Mutations at the interface of a nanobody designed against a TIGR03086 family protein

A histidine on a helix of the target, a TIGR03086 family protein from Nocardioides, marked the point where two loops of the designed nanobody met. Around it lay a tryptophan, an arginine and a glutamate, a group of leucines and a proline-rich loop. Every structure and binding outcome described here was computed rather than measured.

Target sequence: MDLEDLTRAQDATATLLADFDTPDWERPSPCTDWDVEAVVRHLVVGERHFAESLRGTAGDAAELTAQVGEVPNADLPAAYAESSARLREALAAADPAATYPTGLGPVPPAVVLQLRTVEAIVHGWDAGRGVGRLLPVDDDVAERALDSSRALLEQVPPERSPFAPSVAVPDDATPLQRLVGLLGRDPFGSISG

Starting nanobody: EVQLVESGGGVVQPGGSLRLSCAASGFIFGIYSMYWYRQAAGIERELIAAITYDAFIKYVDSVKGRFTISRDNSENTMYLQMNSLRAEDTGLYYCARSKSPLDSLGPNIREYLSWGQGTLVTVSS

In silico complex, binder last:
């Protein structure tokens, strides 16, 4: 995973959000009890949180959520584009040999990069699924995110397993379908609304 | 073993306040999203508040402005400050943890959560 991979993942999600209109924000998502609006607001808050952590100025969760809560739904695509750019700038400026305090504890920038690339793809997929659209992420980016996620899972002891049971996918599934299946989503399941 | 222990429930008059705590053990607390659910008699558990590992907070409309979720990762504890309590807030309050770490908003979350035993809140005059 590198910064170009994150950029491409974020751009795929930004492209998807640009086509949303008023009813789309209220649609259910694959995330139980969360509509499309909540999924996207979470993406924005998470990007701001890690961008601030990488600058040593980690914001309070209540303050970040309140700030994003003031953004009208119609402006969320622009807010996402801004938070994405701020995160990329923070990653570009960070010392790759240093660790930064986060909610995960002290982590190097590479861990933030991997985590946020996967989050951009998976929650971009969740939002797209809620509105009946495919996330336009390239297969090579999705494949690298899949490999990164698999490598992380193999390092965790079974008694501390970090993820929900993976969902089986067909042998001809795309890298994106394999990634979301690995992370507990059914890429072929329907959403009850 | 994952353990979630709620405390702070009790009987309170309308307009009153309570502070719930959820003490967690058996896992690396800071990498999990945490949730408060409420169950009134004859109703399924409902999500009322969430705080994700990456700092996103969400409330349902019925508690927004009255309830405040927070967490202290150094103490492995999540809190729910409940102000301006109403009779309809009566119920059993559960803390819950996401099944997967680093999964802020997962699918079928109610089916895959780890749960505490609950703490009872009664709002009556």
């Amino acid at each position: 995973m590198d910064l170009e991979d994150l950029t491409r993942a974020q751009d795929a999600t930004a492209t998807l959000l640009a086509d949303f209109d008023t009813p789309d924000w209220e649609r259910p998502s694959p995330c139980t009890d969360w509509d499309v609006e909540a999924v996207v607001r979470h993406l924005v808050v998470g990007e701001r949180h890690f961008a601030e952590s990488l600058r040593g100025t980690a914001g309070d969760a209540a303050e970040l959520t309140a700030q994003v809560g003031e953004v009208p739904n119609a402006d969320l695509p622009a807010a996402y584009a801004e938070s994405s750019a701020r995160l990329r700038e923070a990653l570009a400026a960070a010392d790759p040999a240093a660790t930064y305090p986060t909610g995960l504890g002290p982590v190097p920038p590479a861990v933030v990069l991997q985590l946020r690339t996967v989050e951009a793809i998976v929650h971009g997929w969740d939002a797209g699924r809620g509105v009946g659209r495919l996330l336009p992420v390239d297969d090579d980016v999705a494949e690298r995110a899949l490999d990164s996620s698999r490598a992380l899972l193999e390092q965790v002891p079974p008694e501390r397993s970090p993820f929900a049971p993976s969902v089986a996918v067909p042998d001809d599934a795309t890298p994106l379908q394999r990634l979301v299946g690995l992370l507990g989503r059914d890429p072929f399941g329907s959403i009850s609304g | 073993e994952v353990q979630l222990v709620e405390s702070g429930g009790g009987v309170v008059q309308p307009g009153g306040s309570l502070r719930l705590s959820c003490a967690a053990s058996g896992f690396i607390f800071g990498i999990y999203s945490m949730y408060w659910y409420r169950q009134a008699a004859g109703i399924e558990r409902e999500l009322i508040a969430a705080i994700t590992y990456d700092a996103f907070i969400k409330y349902v409309d019925s508690v927004k402005g009255r309830f405040t979720i927070s967490r202290d990762n150094s103490e492995n504890t999540m809190y729910l400050q409940m102000n301006s309590l109403r009779a309809e807030d009566t119920g059993l309050y559960y803390c819950a943890r996401s099944k997967s770490p680093l999964d802020s908003l997962g699918p079928n979350i109610r089916e895959y959560l780890s749960w505490g035993q609950g703490t009872l809140v009664t709002v009556s005059s």

Residues are numbered sequentially along each chain, not by an antibody scheme. In the starting model, the histidine, His42, was contacted by the binder's Thr52, Asp54 and Phe56 from CDR2 and by Ser104 and Leu105 from CDR3. Each variant was made from, and compared with, the best design so far, termed the reference.

1. With A55G in CDR2, the binder was predicted to underperform the reference. Ala55 had rested against the target's His49 and Ala61, whereas glycine kept only the backbone hydrogen bond to target Thr65. Removing the methyl group probably cost useful packing and may have loosened the loop. Alanine was retained.

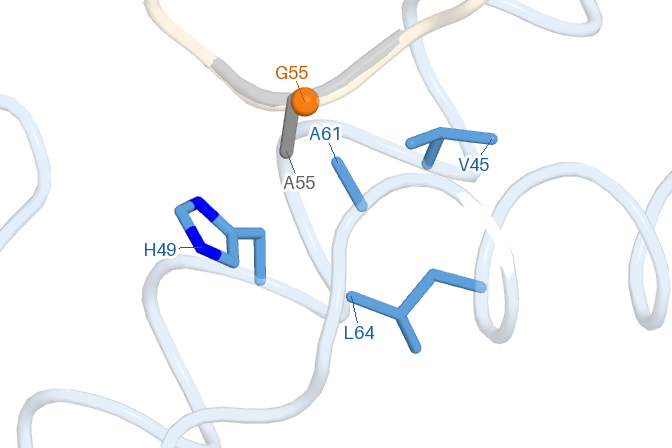
A55G beside target Val45, His49 and Ala61, with the old side chain in gray, the new in orange and target residues in blue. These views use one predicted model apiece and draw its polar contacts as dashes; the text goes by what most predictions agree on, which may be fewer bonds.

2. The computed effect of L102F, in CDR3, was favorable for binding. Both side chains lay against the target's Leu104, Leu115 and Leu152, which suggested that the larger aromatic ring filled the same hydrophobic patch more completely. This variant became the reference.

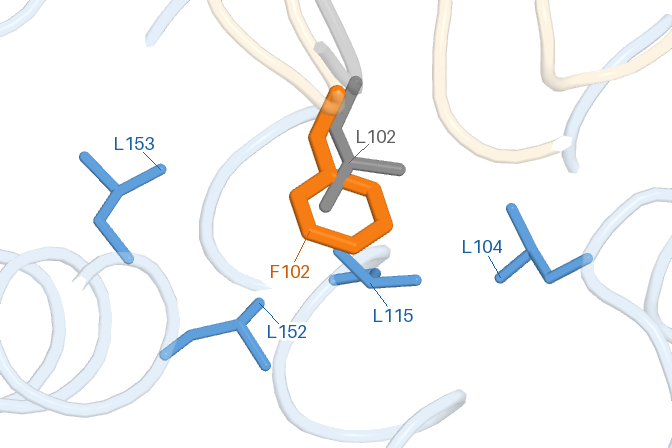
L102F among target Leu104, Leu115, Leu152 and Leu153.

3. In the D54Y variant, altered in CDR2, predicted recognition of the target was far poorer than in the reference. Asp54 had formed a hydrogen bond with target His42 and a salt bridge with Arg116, while fitting against Gly46 and Phe50. With tyrosine, the complex could not be modelled reliably. A bulky, neutral ring was presumably ill suited to this compact polar site, and it was discarded.

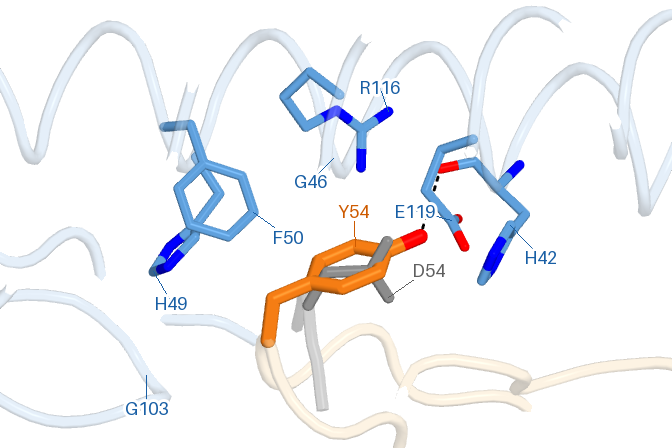
D54Y with target His42, Gly46, Phe50, Arg116 and Glu119.

4. Against the target, D54Q made for a much worse predicted binder, again without a dependable placement. Glutamine can form hydrogen bonds and would remove the like charge near target Glu119, but it is longer than aspartate and cannot form a salt bridge with Arg116. Together, the two replacements suggested a need for a short, acidic side chain, and Asp54 stayed.

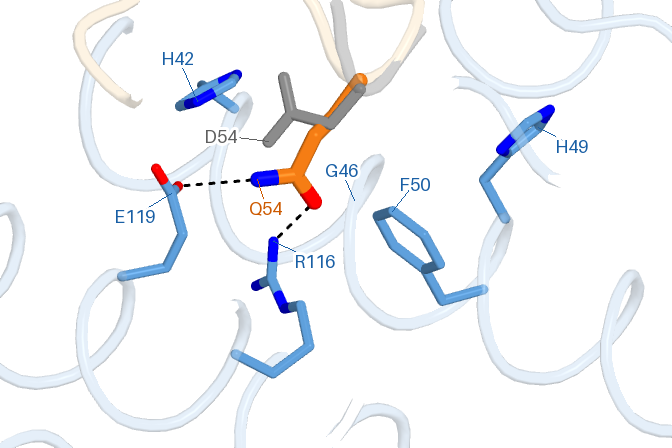
D54Q with target His42, Phe50, Arg116 and Glu119.

5. Introduced into CDR3, G106P was a large improvement for predicted binding. Gly106 had hydrogen-bonded to target Thr32 through its backbone, whereas proline lay against Cys31 and Trp34. The binder's Val2 and Arg97 also reached target Pro162, and its Lys99 reached Phe163, although binder Leu105 lost contact with target Trp34, His123 and Arg185. The ring may have both added nonpolar surface and stiffened the loop in a suitable shape. The mutation was carried forward.

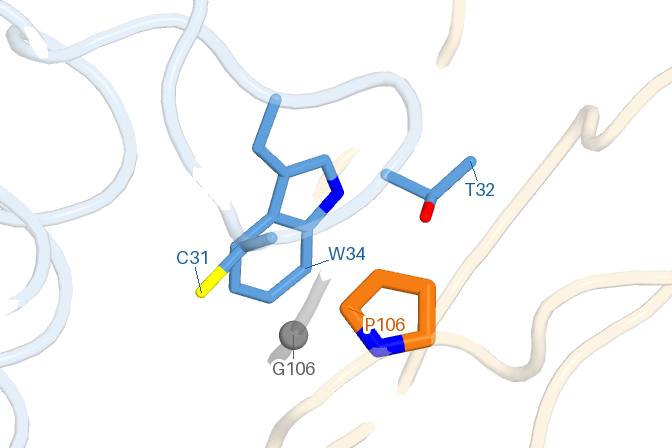
G106P with target Cys31, Thr32 and Trp34, the old binder laid onto the new pose.

6. With S98E in CDR3, the binder was predicted to fall far short of the reference. Ser98 had only grazed target Phe163, and glutamate found no lasting partner. Contacts changed elsewhere: target Asp33, for example, lost its packing with binder Leu47 and gained a salt bridge with binder Arg110. These changes did not readily explain so large a loss. The reference was unchanged.

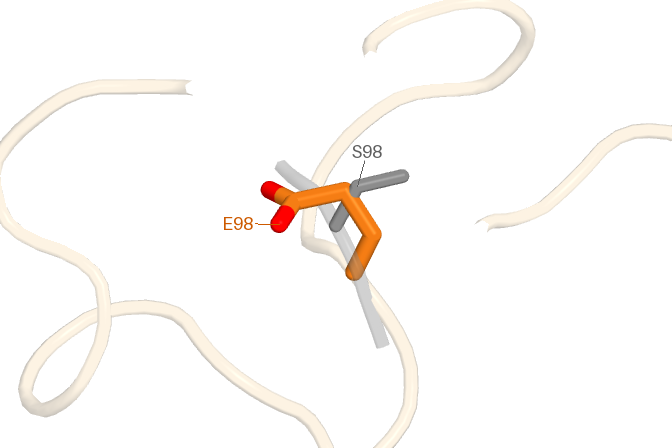
S98E, with no target residue close enough to be drawn.

7. The computed effect of P101F, also in CDR3, was strongly unfavorable. Pro101 had contacted target Leu153, whereas phenylalanine met Leu152 and Val156. Meanwhile, the binder's Val2, Ile28 and Ile31 lost their respective contacts with target Glu159, Pro157 and Val156. The larger ring may have displaced these neighbours, or the loop may have needed the constraint of proline, which was kept.

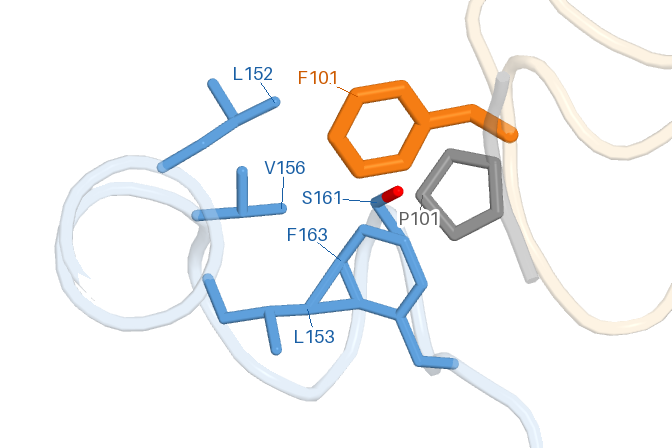
P101F with target Leu152, Leu153, Val156 and Phe163.

8. In the I31L variant, altered in CDR1, predicted recognition was about equal to that of the reference. Isoleucine had touched target Leu104 and Val156, and leucine kept only the latter. The position seemed to tolerate either branching pattern in a hydrophobic side chain of this size. The variant did not replace the reference.

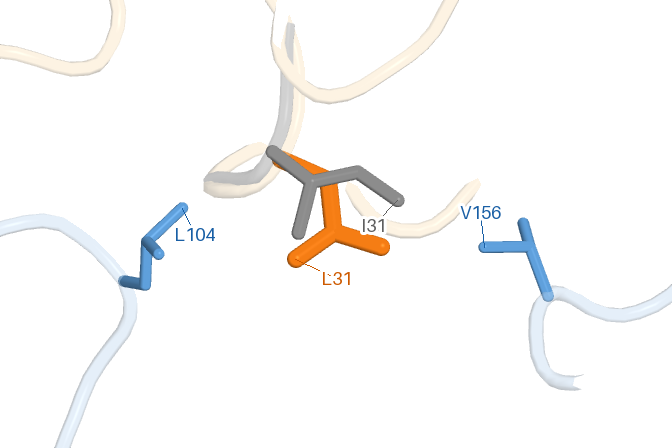
I31L beside target Leu104 and Val156.

9. Against the target, I109T made for an essentially unchanged binder in the prediction. Neither side chain at this CDR3 position engaged the target consistently, which probably explained why a smaller, more polar residue mattered little. Binder Asp54 lost its contact with target Phe50 at no evident cost. The mutation was not adopted.

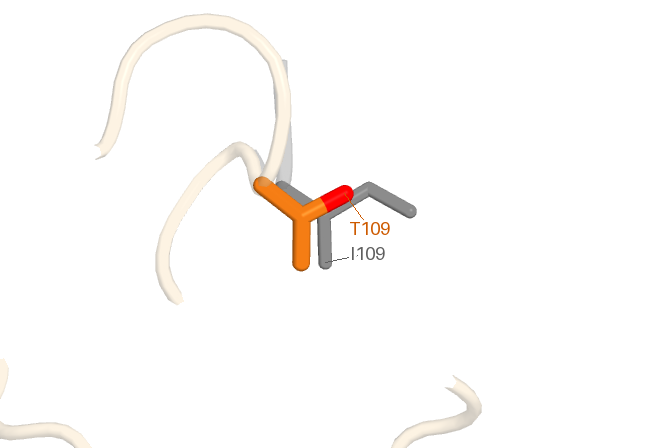
I109T, with no target residue near enough to be shown.

10. Introduced together, I31L in CDR1 and S98E, R110E and E111D in CDR3 were an improvement for predicted binding. Leu31 preserved the contacts with target Leu104 and Val156, while Glu98 and Glu110 had no steady partner on the target. Binder Glu111 had shared a backbone hydrogen bond with target Ala164, whereas Asp111 leaned on Pro165. Elsewhere, the binder gained packing at target Trp34, His42 and Ala164 and lost some at Phe50, Pro157 and Pro162. No single mutation could be credited. Since I31L alone had been neutral and S98E alone very costly, the effect of a mutation may have depended on its companions. All four entered the reference.

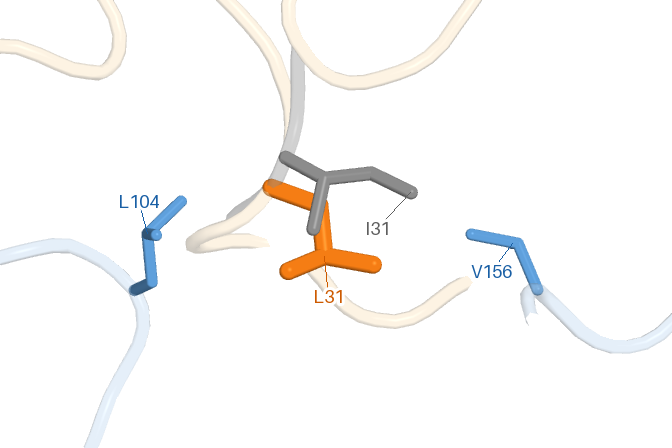
I31L, one of the combined mutations, beside target Leu104 and Val156.

11. With Y53F in CDR2 and P101L, S104F and Y112N in CDR3, the binder was predicted to underperform the reference by a wide margin, and no trustworthy arrangement of the complex emerged. In the reference, binder Tyr53 had hydrogen-bonded to target Glu119, a bond that phenylalanine's ring cannot make. Binder Pro101 had nestled among target Leu153, Val156 and Phe163, and binder Ser104 had brushed His42, His123 and Arg185, where a ring might not fit. Binder Tyr112 had covered target Ala164, Pro165 and Gly184 and hydrogen-bonded to the Pro165 backbone. Any of the mutations could have contributed to the loss, and none was kept.

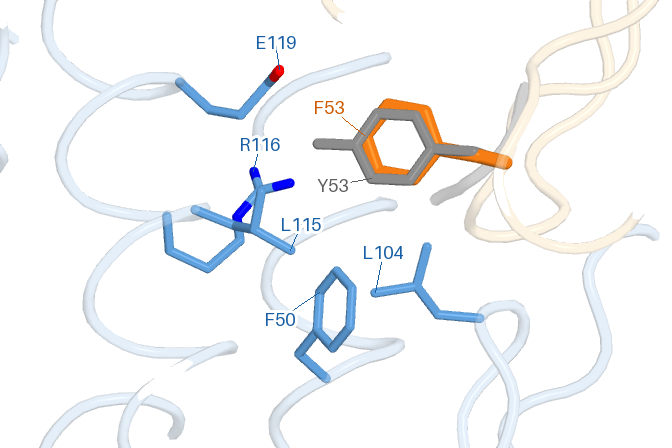
Y53F with target Phe50, Leu104 and Glu119, the variant laid onto the earlier design's pose.

12. The computed effect of R97K, in CDR3, was roughly neutral. Arg97 had formed a salt bridge with target Glu159, which lysine did not maintain despite its equal charge. A salt bridge between binder Asp103 and target Arg185 appeared, along with packing of binder Tyr53 against target Phe50. Either these compensated or the original bridge contributed little. Arginine remained.

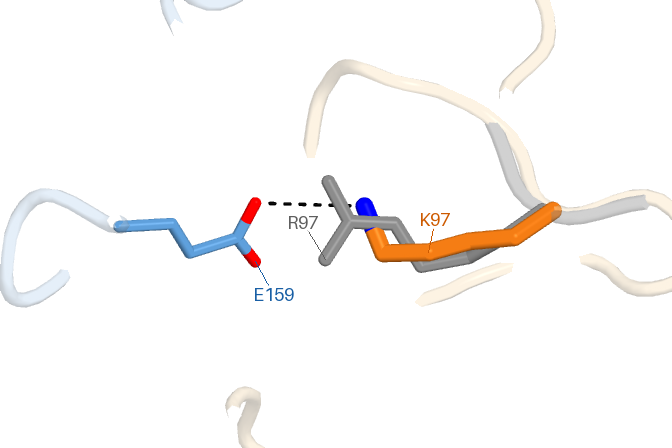
R97K beside target Glu159.

13. In the S100R variant, altered in CDR3, predicted recognition was about level with the reference. Arginine preserved serine's hydrogen bond to the backbone of target Ala164, added one to that of Leu182, and lay along Ala164 and Leu183. The cost of ordering and desolvating a long, charged side chain may have offset these additions. Serine was retained.

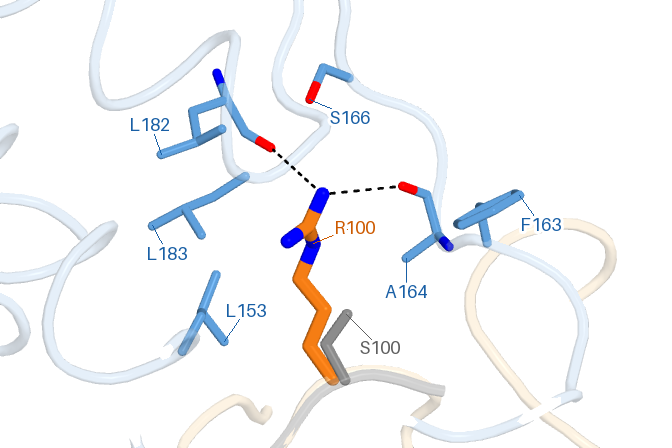
S100R with target Phe163, Ala164, Leu182 and Leu183.

14. Against the target, F27Y in CDR1 made for a binder of much the same predicted strength. Both rings rested on target Glu159, and the variant added a backbone hydrogen bond to that residue. The shared aromatic contact was apparently sufficient, and the reference stood.

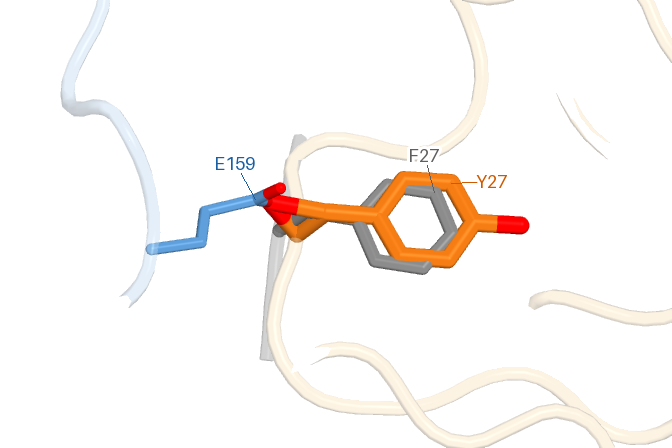
F27Y beside target Glu159.

15. Introduced into CDR1, L31R was a severe setback for predicted binding. Leu31 had bridged target Leu104 and Val156, whereas arginine scarcely reached Leu104. The nanobody shifted, and its Ala50, Thr52 and Asp54 lost their respective contacts with target Trp34, His42 and Phe50. Placing a charge against this nonpolar patch probably disturbed the wider interface, and the mutation was rejected.

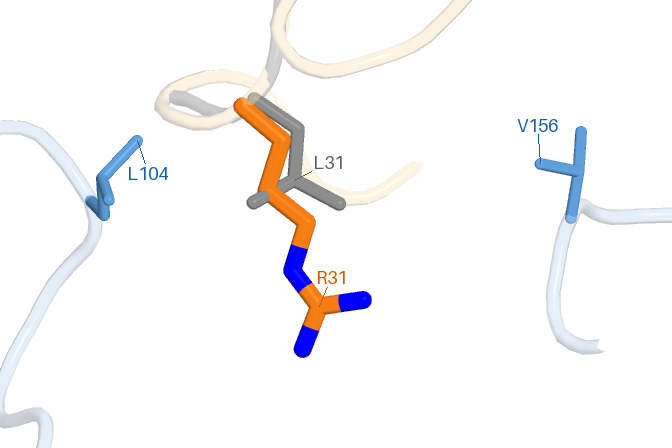
L31R beside target Leu104 and Val156.

The best design overall was variant 10, which carried I31L, S98E, L102F, G106P, R110E and E111D. It was predicted to bind far better than the starting nanobody, and its interface was modelled with confidence.

Final sequence: EVQLVESGGGVVQPGGSLRLSCAASGFIFGLYSMYWYRQAAGIERELIAAITYDAFIKYVDSVKGRFTISRDNSENTMYLQMNSLRAEDTGLYYCAREKSPFDSLPPNIEDYLSWGQGTLVTVSS

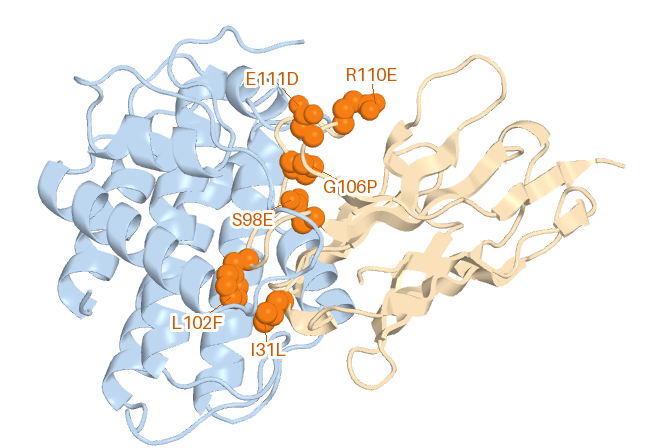
The whole final complex, with the target in pale blue, the binder in pale orange and the side chains that differ from the start as orange spheres.

Taken together, the predictions favored a short, acidic residue at binder position 54, facing target His42 and Arg116. In the final model it was flanked by the binder's aromatic Tyr53, bonded to target Glu119, and Phe56, set against target Trp34 and His42. The target's hydrophobic surface, formed by Leu104, Leu115, Leu152, Leu153 and Val156, was best served by phenylalanine at binder position 102, proline at 101, and leucine or isoleucine at 31. Proline was strongly favored at binder position 106, beside the target loop from Cys31 to Trp34, although its exact contacts varied between models. The binder's Leu105, near target His42, and Tyr112, on target Pro165, also contributed to the interface, but neither was tested alone.

The predictions argued against a larger, neutral residue at binder position 54, arginine at 31, a bulky ring at 101, glycine in place of alanine at 55, and glutamate at 98 on its own. Extra hydrogen bonds at 27 and 100 brought no clear gain. What the models rewarded most clearly was close nonpolar packing around an intact polar centre.